# A nanobody against a Myxococcia CopG domain protein

The target is a ribbon-helix-helix protein CopG domain-containing protein from Myxococcia.

Target sequence: MQIMNAGFEVDLDKEKILVDDHWYDRAELARLLTERLASMDYNIARLSAAVEHLDTTIKSLEEFTVRLTPEVAAQLRQTADKNQLPVGAVIREAVISYLVGAALSKLG

Starting nanobody, numbered sequentially along the chain: QVQLVESGGGLVQAGGSLRLSCAASGSISSFNAMGWYRQAPGKQRELVAVIGRYGIGFYADSVEGRSTISSDNAKNTVYLQLSSLKPEDTAVYYCNAIYYTLGGGLRVTAYWGQGTQVTVSS

Predicted structure:
């Protein structure tokens, strides 16, 4: 089953948002919006919506702190290094995969 | 869309082992996770194991310590190894592929295989 979304797609690991087939972080969007305002470009409304959506998404994030054994921490760092990712990205992917995987047992 | 085909099921004696395979019609590296589920007659489908894109696996308590989920990206296949099989492991086992996005909240798409029967005799 596929769920269609007409809104913006966000990359939480890199804090970027997809606009018109290009990924932007907050600073890039702000700079681009400023340039478009100066030029009176017809795309200003879409860029403004993207800034607001990214800001809202980032502000909605919650933070948890966990303490891990040295063996588990080392494994996480190795996985992150192997994939050229921050450790937080590996943790986020693992947590979401578990929660989604568990939830799908009930949607059958 | 993606097609998933499970194989490796069958009749096994209690205490035995099986390796289930799930072959995908496309690259499995494009999914966020892949999982194995099972459903016995008259019971709710339950998670057996799920493996994320970076190789971290999670297991249901009922199979913890006697199961391994793994993937082979080159063969576009995910595996479930079950050992020390019990009659209560008897079920249809389903593979799925999971894709999610986070824009405007968590959105999930899952593609399911047809299932493979595992029967464990006492």
């Amino acid at each position: 089953m596929q769920i269609m979304n007409a809104g913006f797609e966000v990359d939480l690991d890199k804090e970027k948002i997809l606009v018109d087939d290009h990924w932007y972080d907050r600073a890039e969007l702000a700079r681009l919006l400023t340039e478009r305002l100066a030029s009176m470009d017809y795309n200003i409304a879409r860029l403004s919506a993207a800034v607001e959506h990214l800001d809202t998404t980032i502000k909605s994030l919650e933070e948890f702190t966990v303490r891990l054994t040295p063996e588990v921490a080392a494994q996480l760092r190795q996985t992150a290094d192997k994939n050229q990712l921050p450790v937080g990205a590996v943790i986020r992917e693992a947590v979401i995969s578990y929660l989604v995987g568990a939830a799908l047992s009930k949607l059958g | 869309q993606v097609q998933l085909v499970e194989s490796g099921g069958g009749l096994v004696q209690a205490g035995g082992s099986l390796r289930l395979s799930c072959a995908a019609s496309g690259s499995i590296s494009s999914f966020n996770a892949m999982g194995w589920y099972r459903q016995a007659p008259g019971k709710q489908r339950e998670l057996v194991a799920v493996i994320g894109r970076y190789g971290i696996g999670f297991y249901a308590d009922s199979v913890e310590g006697r199961s391994t989920i793994s993937s082979d990206n080159a063969k576009n296949t995910v595996y479930l190894q079950l050992s020390s099989l019990k009659p209560e492991d008897t079920a249809v086992y389903y593979c799925n592929a999971i894709y999610y996005t986070l824009g405007g909240g968590l959105r999930v798409t899952a593609y399911w295989g047809q299932g493979t029967q595992v029967t464990v005799s006492s």

All structures and effects on binding described here are computed predictions, not measurements.

## CDR3 and CDR2 along the target's helices

Trial 1 makes Tyr100Thr + Thr101Asn, and predicted affinity is much lower than for the starting design. The binder's Tyr100 rests against target Ile96, while its Thr101 only grazes target Glu9. The variant has no reliable pose. Replacing a large ring with a short side chain plausibly removes hydrophobic contact, but the two substitutions cannot be separated.

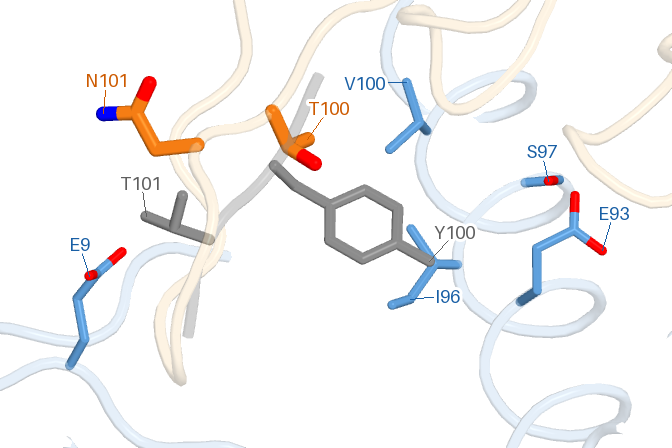
Tyr100Thr + Thr101Asn near target Glu9, Ile96 and Val100, with old side chains in gray, new ones in orange and target residues in blue. Each close-up shows one of several predicted models, with close polar atoms joined by dashes; a bond that most other predictions lack is treated as absent in the text.

Trial 2, Leu106Ile, leaves predicted affinity essentially unchanged. Either isomer just brushes target Ile96 and Val100. A backbone hydrogen bond appears between binder Leu102 and target Val10 without evident benefit, and the starting sequence remains the working design.

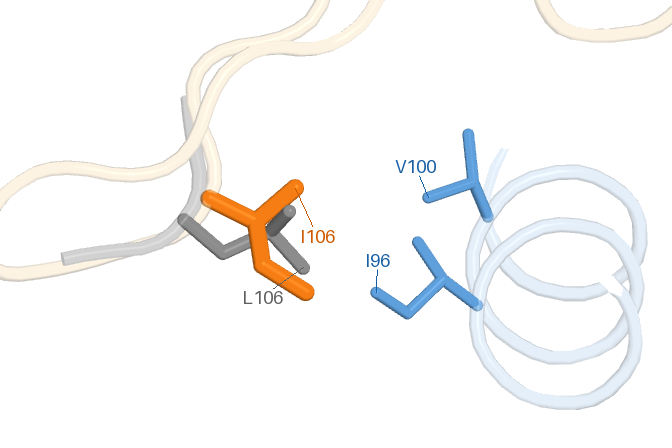
Leu106Ile beside target Ile96 and Val100.

In trial 3, Tyr54Phe + Gly57Pro + Tyr99Arg + Leu102Arg gives a much lower predicted affinity. In the working design, Tyr54 lies against target Asn83, Leu85 and Glu93, and Leu102 against target Leu12 and Ile96. Binder positions 57 and 99 make no lasting contact. The variant cannot be placed with confidence. A charge in a hydrophobic contact or a proline straining CDR2 could each be responsible.

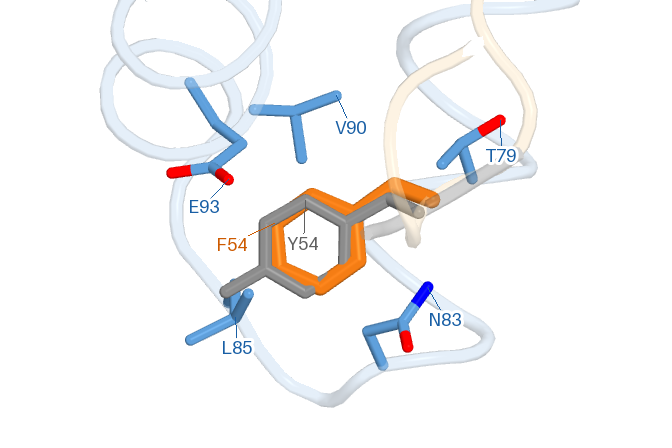
Tyr54Phe near target Asn83, Leu85 and Glu93.

Trial 4 combines Phe58Met + Ile98Val + Tyr99Glu + Val108Ile, and predicted affinity is lower. Three of these alter nonpolar contacts: binder Phe58 with target Ala94 and Tyr98, binder Ile98 with target Val100 and Leu104, and binder Val108 with target Val100. The fourth adds a charge at a position with no stable contact. With no dependable pose, the loss cannot be assigned to any one of them.

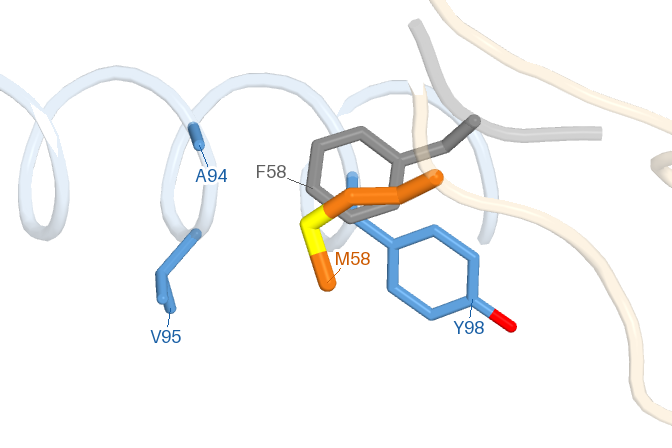
Phe58Met near target Ala94, Val95 and Tyr98.

With Leu106Gln in trial 5, predicted affinity holds steady. The glutamine gives up leucine's faint contact with target Ile96 and Val100, while binder Tyr100 now reaches that valine. Since a polar residue does as well as two hydrophobic ones, position 106 appears to contribute little. Leucine stays.

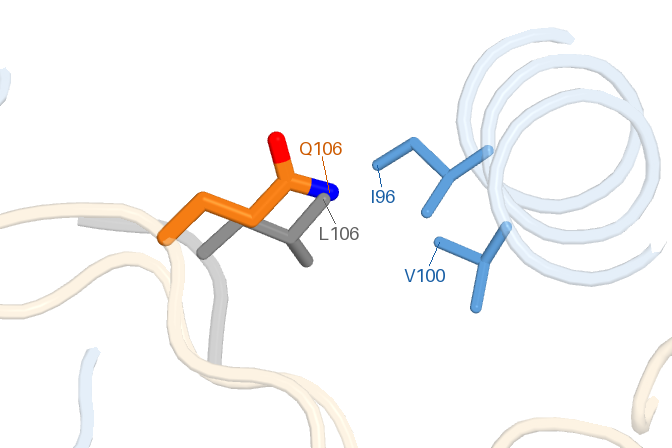
Leu106Gln beside target Ile96 and Val100.

## The surface facing target Ser97 to Leu104

Trial 6 is Ala33Val, for which predicted affinity is much lower. Ala33, in the binder's CDR1, makes only light contact with target Ser97, and the valine variant finds no convincing pose. Because two added methyl groups are the only change, the likely explanation is lack of room, either against the target helix or within the nanobody.

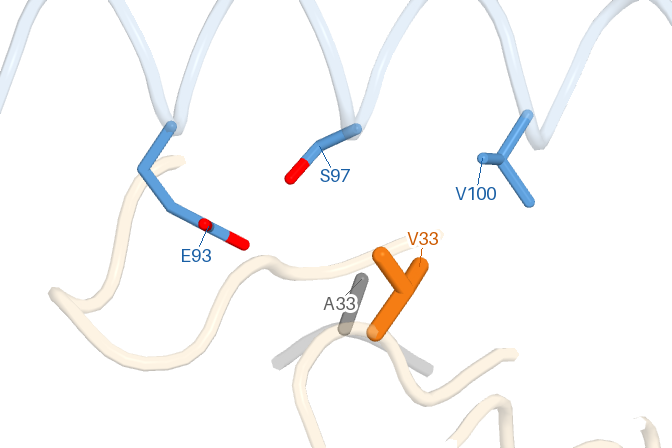
Ala33Val near target Glu93, Ser97 and Val100.

Predicted affinity under Ile98Leu, trial 7, is lower. The binder's isoleucine sits against target Val100 and Leu104, and with leucine the pose becomes uncertain. The two residues match in size and are both hydrophobic, so this site seems sensitive to side-chain shape.

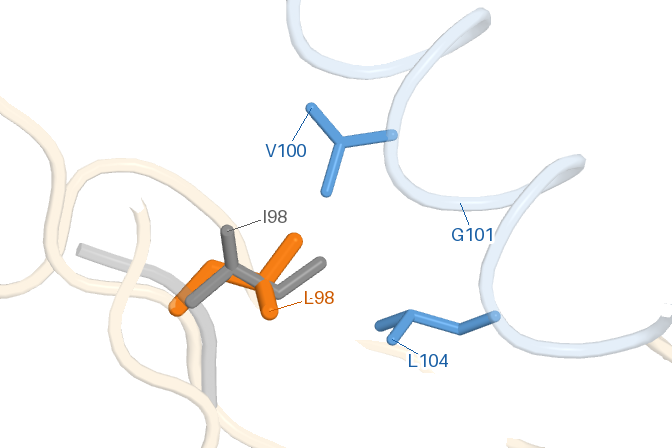
Ile98Leu facing target Val100, Gly101 and Leu104.

## CDR3 and the target's N-terminal segment

Trial 8, Arg107Lys + Thr109Tyr, makes no real difference to predicted affinity. Neither binder position holds a contact with the target before or after, which probably explains the tolerance. Binder Leu102 loses its packing on target Leu12 at no apparent cost. The pair is not kept.

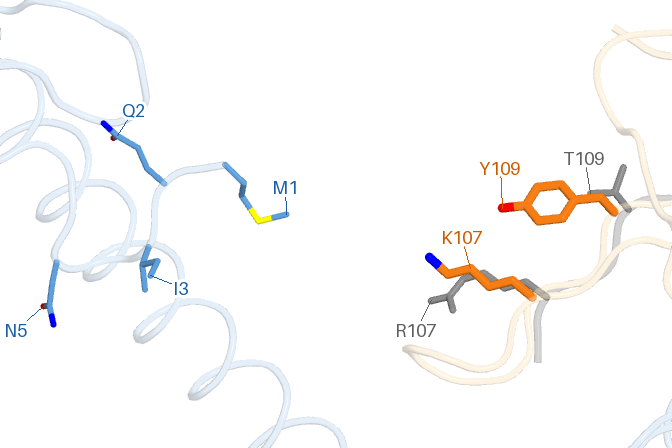
Arg107Lys + Thr109Tyr with target Met1, Gln2, Ile3 and Asn5.

Gly103Leu follows in trial 9, with about the same predicted affinity. The glycine skims target Phe8, Glu9, Val10 and His53. Leucine settles against target Gly7 and Phe8, and binder Leu106 closes on target Val100. The loop evidently has space for a side chain, but this extra nonpolar contact brings no gain, and glycine is retained.

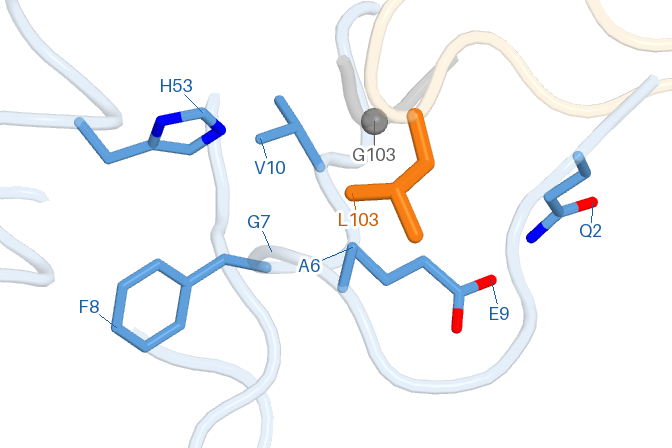
Gly103Leu near target Gly7, Phe8, Glu9, Val10 and His53.

Trial 10 introduces Tyr54Leu + Gly103Ile + Thr109Leu + Ala110Ile, and predicted affinity is far lower. No trustworthy pose results. Binder positions 103 and 109 have each accepted a larger residue, so suspicion falls more on the other two. Tyr54Leu removes the ring lying on target Asn83, Leu85 and Glu93, and Ala110Ile adds bulk where alanine already meets target Leu104. Neither is tested alone.

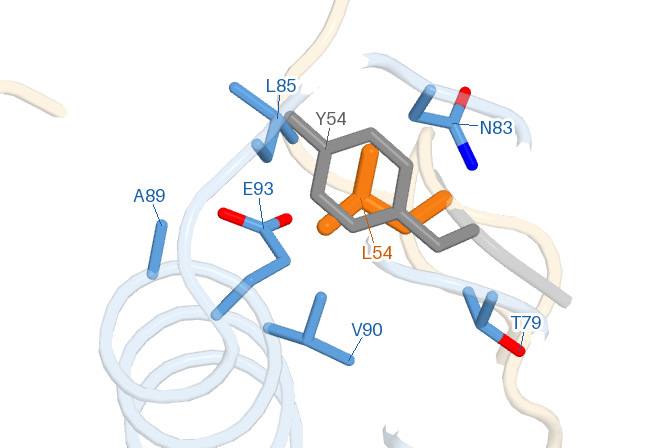
Tyr54Leu near target Asn83, Leu85 and Glu93.

## Contacts around target Ile96 to Gly101

For Val50Ile in trial 11, predicted affinity is little changed. Both side chains make only glancing contact with target Ser97 and Gly101. The added carbon seems to fit without filling anything useful, so the working design keeps valine.

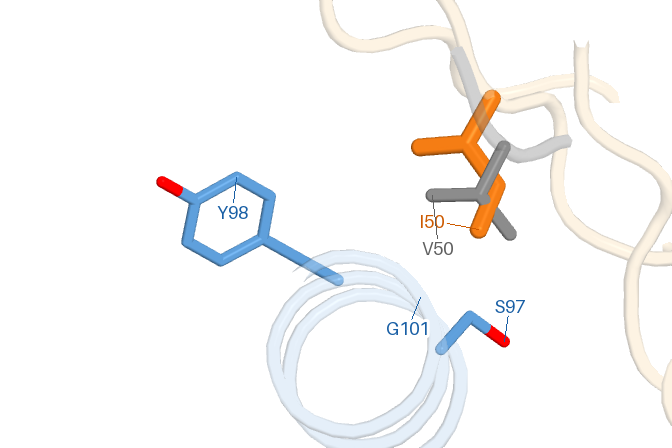
Val50Ile beside target Ser97, Tyr98 and Gly101.

Trial 12 pairs Gly104Pro + Leu106Ile and leaves predicted affinity where it was. Binder position 104 loses its slight contact with target Phe8 and His53, and position 106 draws away from target Ile96 and Val100. Also gone are the backbone hydrogen bond from binder Arg53 to target Glu93 and the packing of binder Leu102 on target Leu12. These contacts appear dispensable, but the pair offers no advantage and is set aside.

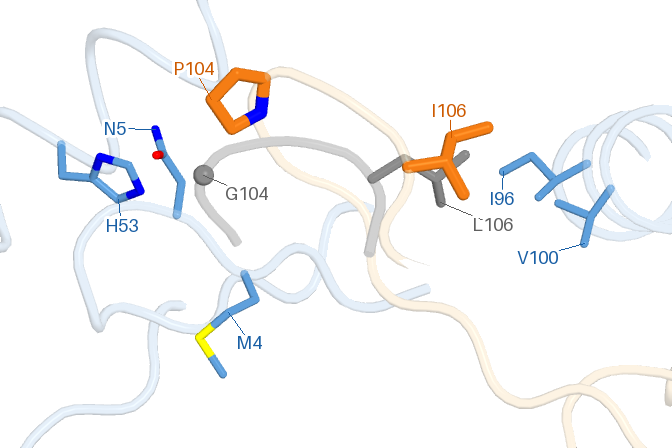
Gly104Pro + Leu106Ile with target His53, Ile96 and Val100.

With Ile98Phe in trial 13, predicted affinity is higher. Where isoleucine reaches target Val100 and Leu104, phenylalanine also covers Ser97 and Gly101, spanning two turns of the helix. Binder Arg53 gains packing against target Glu93 as well. A glycine leaves an open patch on a helix, and a broad, flat ring probably fills it in a way that isoleucine, leucine and valine cannot. This variant becomes the working design.

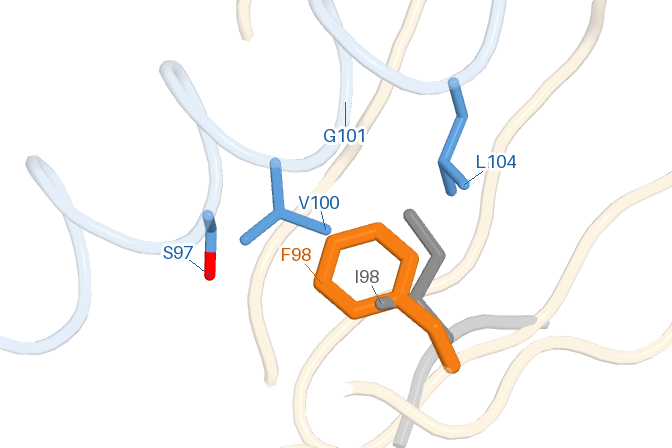
Ile98Phe against target Ser97, Val100, Gly101 and Leu104.

Trial 14 applies Ala33Leu + Phe98Pro, and predicted affinity is much lower than the working design's. The variant has no settled pose. Proline removes the ring covering target Ser97, Val100, Gly101 and Leu104, and may distort the binder's backbone. Leucine adds bulk near target Ser97, where even valine is poorly tolerated. Either could suffice.

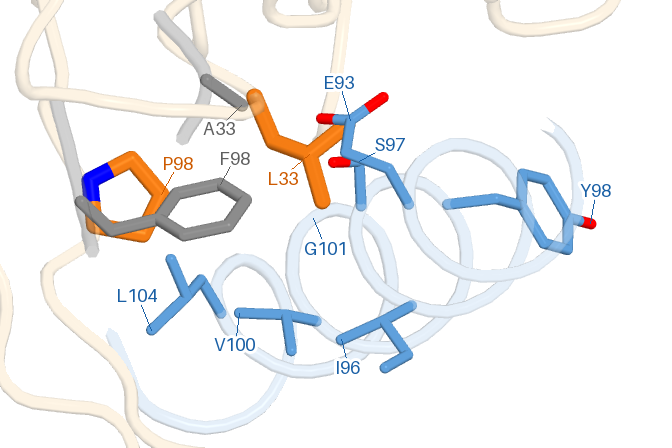
Phe98Pro + Ala33Leu laid onto the working design's pose, near target Ser97, Val100, Gly101 and Leu104.

## The CDR loops around target Glu93 and Ala94

Trial 15, Gly52Asn + Phe58Leu, gives a higher predicted affinity. Asn52 extends glycine's light contact with target Glu93 and Ser97 to Val90 and Ala94, while Leu58 keeps phenylalanine's packing on target Ala94 and Tyr98. Elsewhere, binder Asn32 gains a hydrogen bond to target Glu93, and binder Leu47 packs on target Tyr98 and Gly101. Binder Tyr37 loses its packing on target Leu104, as does binder Leu102 on target Ile96. The pattern suggests that the nanobody sits a little differently on the helix, though neither substitution can be credited alone. Both are carried forward.

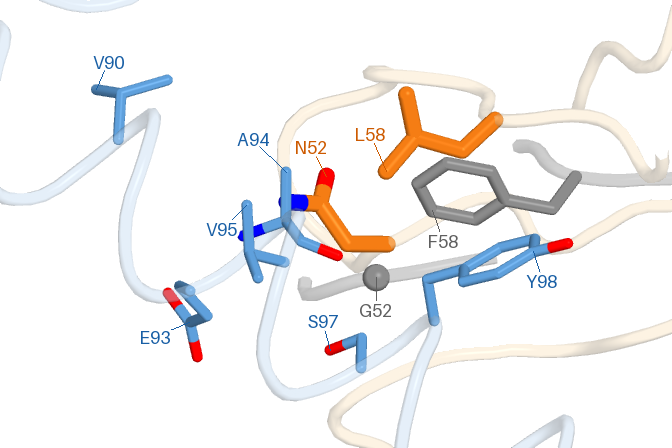
Phe58Leu + Gly52Asn near target Val90, Glu93, Ala94, Ser97 and Tyr98.

In trial 16, Tyr54Asp + Ile56Phe + Leu58Arg + Val108Ile makes predicted affinity much lower, and no reliable pose emerges. In the working design, Tyr54 both packs on and hydrogen-bonds to target Glu93, so aspartate would bring like charges together. Phenylalanine may crowd the site that binder Ile56 occupies among target Gln75, Thr79 and Ala94. Arginine puts a charge against target Ala94 and Tyr98, and Val108Ile enlarges a residue already touching target Val100 and Leu104. Their separate effects are unknown.

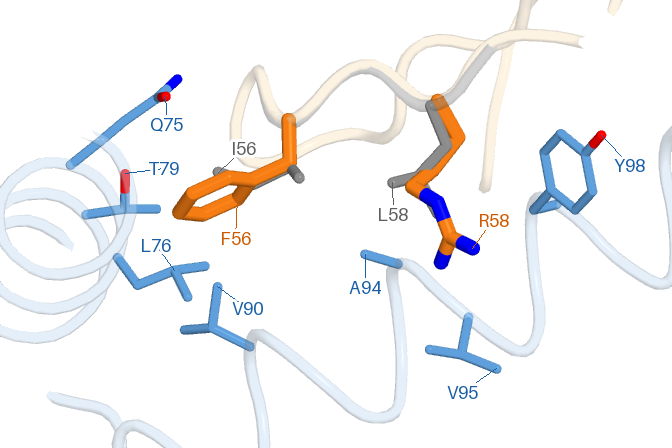
Ile56Phe + Leu58Arg laid onto the working design's pose, near target Gln75, Thr79, Ala94 and Tyr98.

Trial 17 tests Tyr54His + Tyr59Trp + Phe98Leu + Leu102Ile, again with a far lower predicted affinity and an uncertain pose. Binder Tyr59 and Leu102 have only marginal contact with target Tyr98 and Ile96, respectively. Phe98Leu is a stronger suspect, since leucine at that position already fares worse than isoleucine. The smaller histidine may also fail to match tyrosine against target Asn83, Leu85 and Glu93.

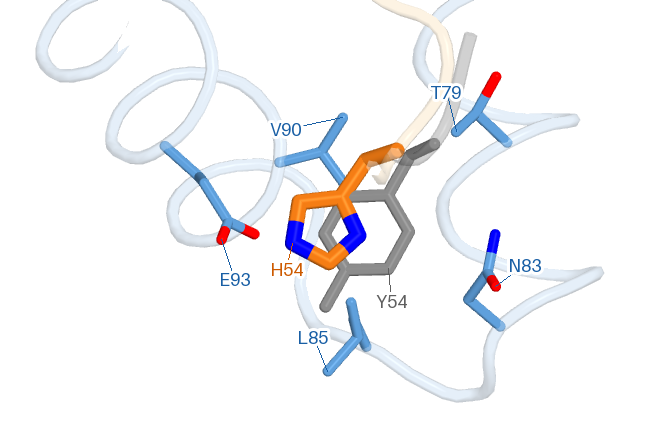
Tyr54His laid onto the working design's pose, near target Asn83, Leu85 and Glu93.

For Asn32Arg + Tyr100Trp + Gly103Lys + Gly104Glu in trial 18, predicted affinity is higher. Arg32 replaces a hydrogen bond to target Glu93 with a salt bridge, and Lys103 forms another with target Glu9. Trp100 keeps tyrosine's packing on target Ile96 and Val100 and its hydrogen bond to Ser97, while also reaching Glu93. Binder Glu104 makes no lasting contact. Binder Asn52 now packs on target Glu93, and binder Tyr54 loses its hydrogen bond to it. Complementary charges and a larger ring plausibly explain the gain, though no substitution is isolated. All four enter the working design.

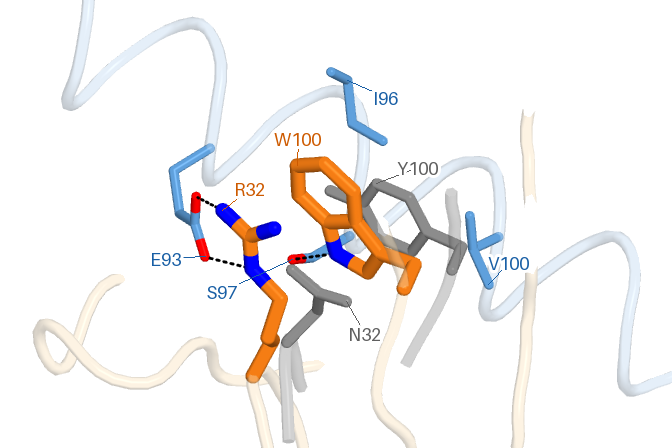
Tyr100Trp + Asn32Arg near target Glu93, Ile96, Ser97 and Val100.

Trial 19, Arg53Gln + Leu58Met, yields a similar predicted affinity. Gln53 trades arginine's salt bridge with target Glu93 for a hydrogen bond and packing, perhaps enough when binder Arg32 already supplies a positive charge. Met58 meets target Ala94 and Tyr98 as leucine does, which suggests that methionine is not the main problem in trial 4. The pair is not adopted.

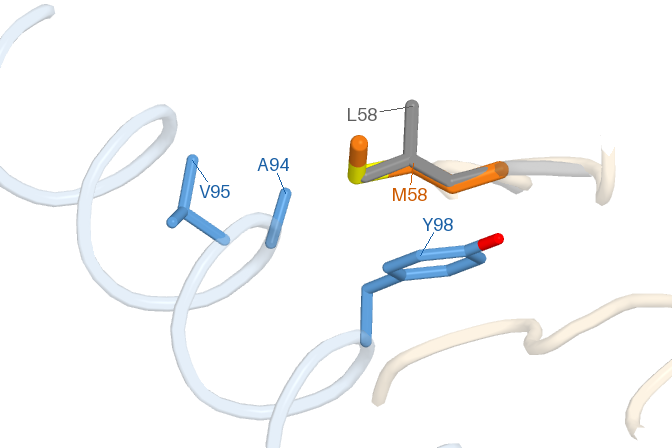
Leu58Met beside target Ala94, Val95 and Tyr98.

## The assembled interface

The best design is that of trial 18, carrying Asn32Arg + Gly52Asn + Phe58Leu + Ile98Phe + Tyr100Trp + Gly103Lys + Gly104Glu. Its predicted affinity is much higher than the starting design's, although confidence in the modelled interface is only moderate.

Final sequence: QVQLVESGGGLVQAGGSLRLSCAASGSISSFRAMGWYRQAPGKQRELVAVINRYGIGLYADSVEGRSTISSDNAKNTVYLQLSSLKPEDTAVYYCNAFYWTLKEGLRVTAYWGQGTQVTVSS

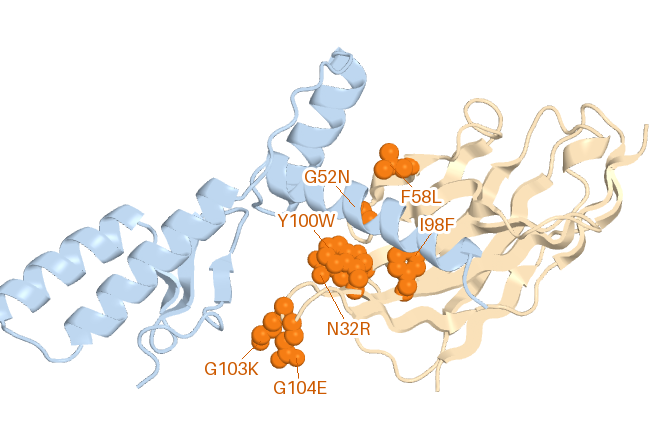
The final complex, with the target in pale blue, the binder in pale orange and side chains that differ from the start as orange spheres.

## What the target wants from a binder

The predictions favor close coverage of the target helix from Val90 to Ser105. The clearest single preference is phenylalanine at binder position 98, across target Ser97, Val100, Gly101 and Leu104. Beside it, the best design has a large aromatic at 100 that packs on target Ile96 and hydrogen-bonds to Ser97. Binder Val108, Ala110 and Trp112 surround target Leu104, while framework residues Tyr37 and Arg45 hydrogen-bond to the target's backbone.

In CDR2, the favored arrangement has Tyr54 on target Asn83, Leu85 and Glu93, Ile56 against target Thr79 and Ala94, and leucine or methionine at 58 on target Ala94 and Tyr98. The target's acidic residues appear to suit basic or hydrogen-bonding partners: Arg32, Asn52 and arginine or glutamine at 53 for Glu93, and Lys103 for Glu9. These preferences rest on combined substitutions and are less certain.

The predictions argue against enlarging binder Ala33 or putting leucine or proline at 98. Every variant that replaces Tyr54 also has much lower predicted affinity, though always with other changes present. The substitutions tried at binder positions 50, 106, 107 and 109 offer no predicted gain, and neither does leucine at 103.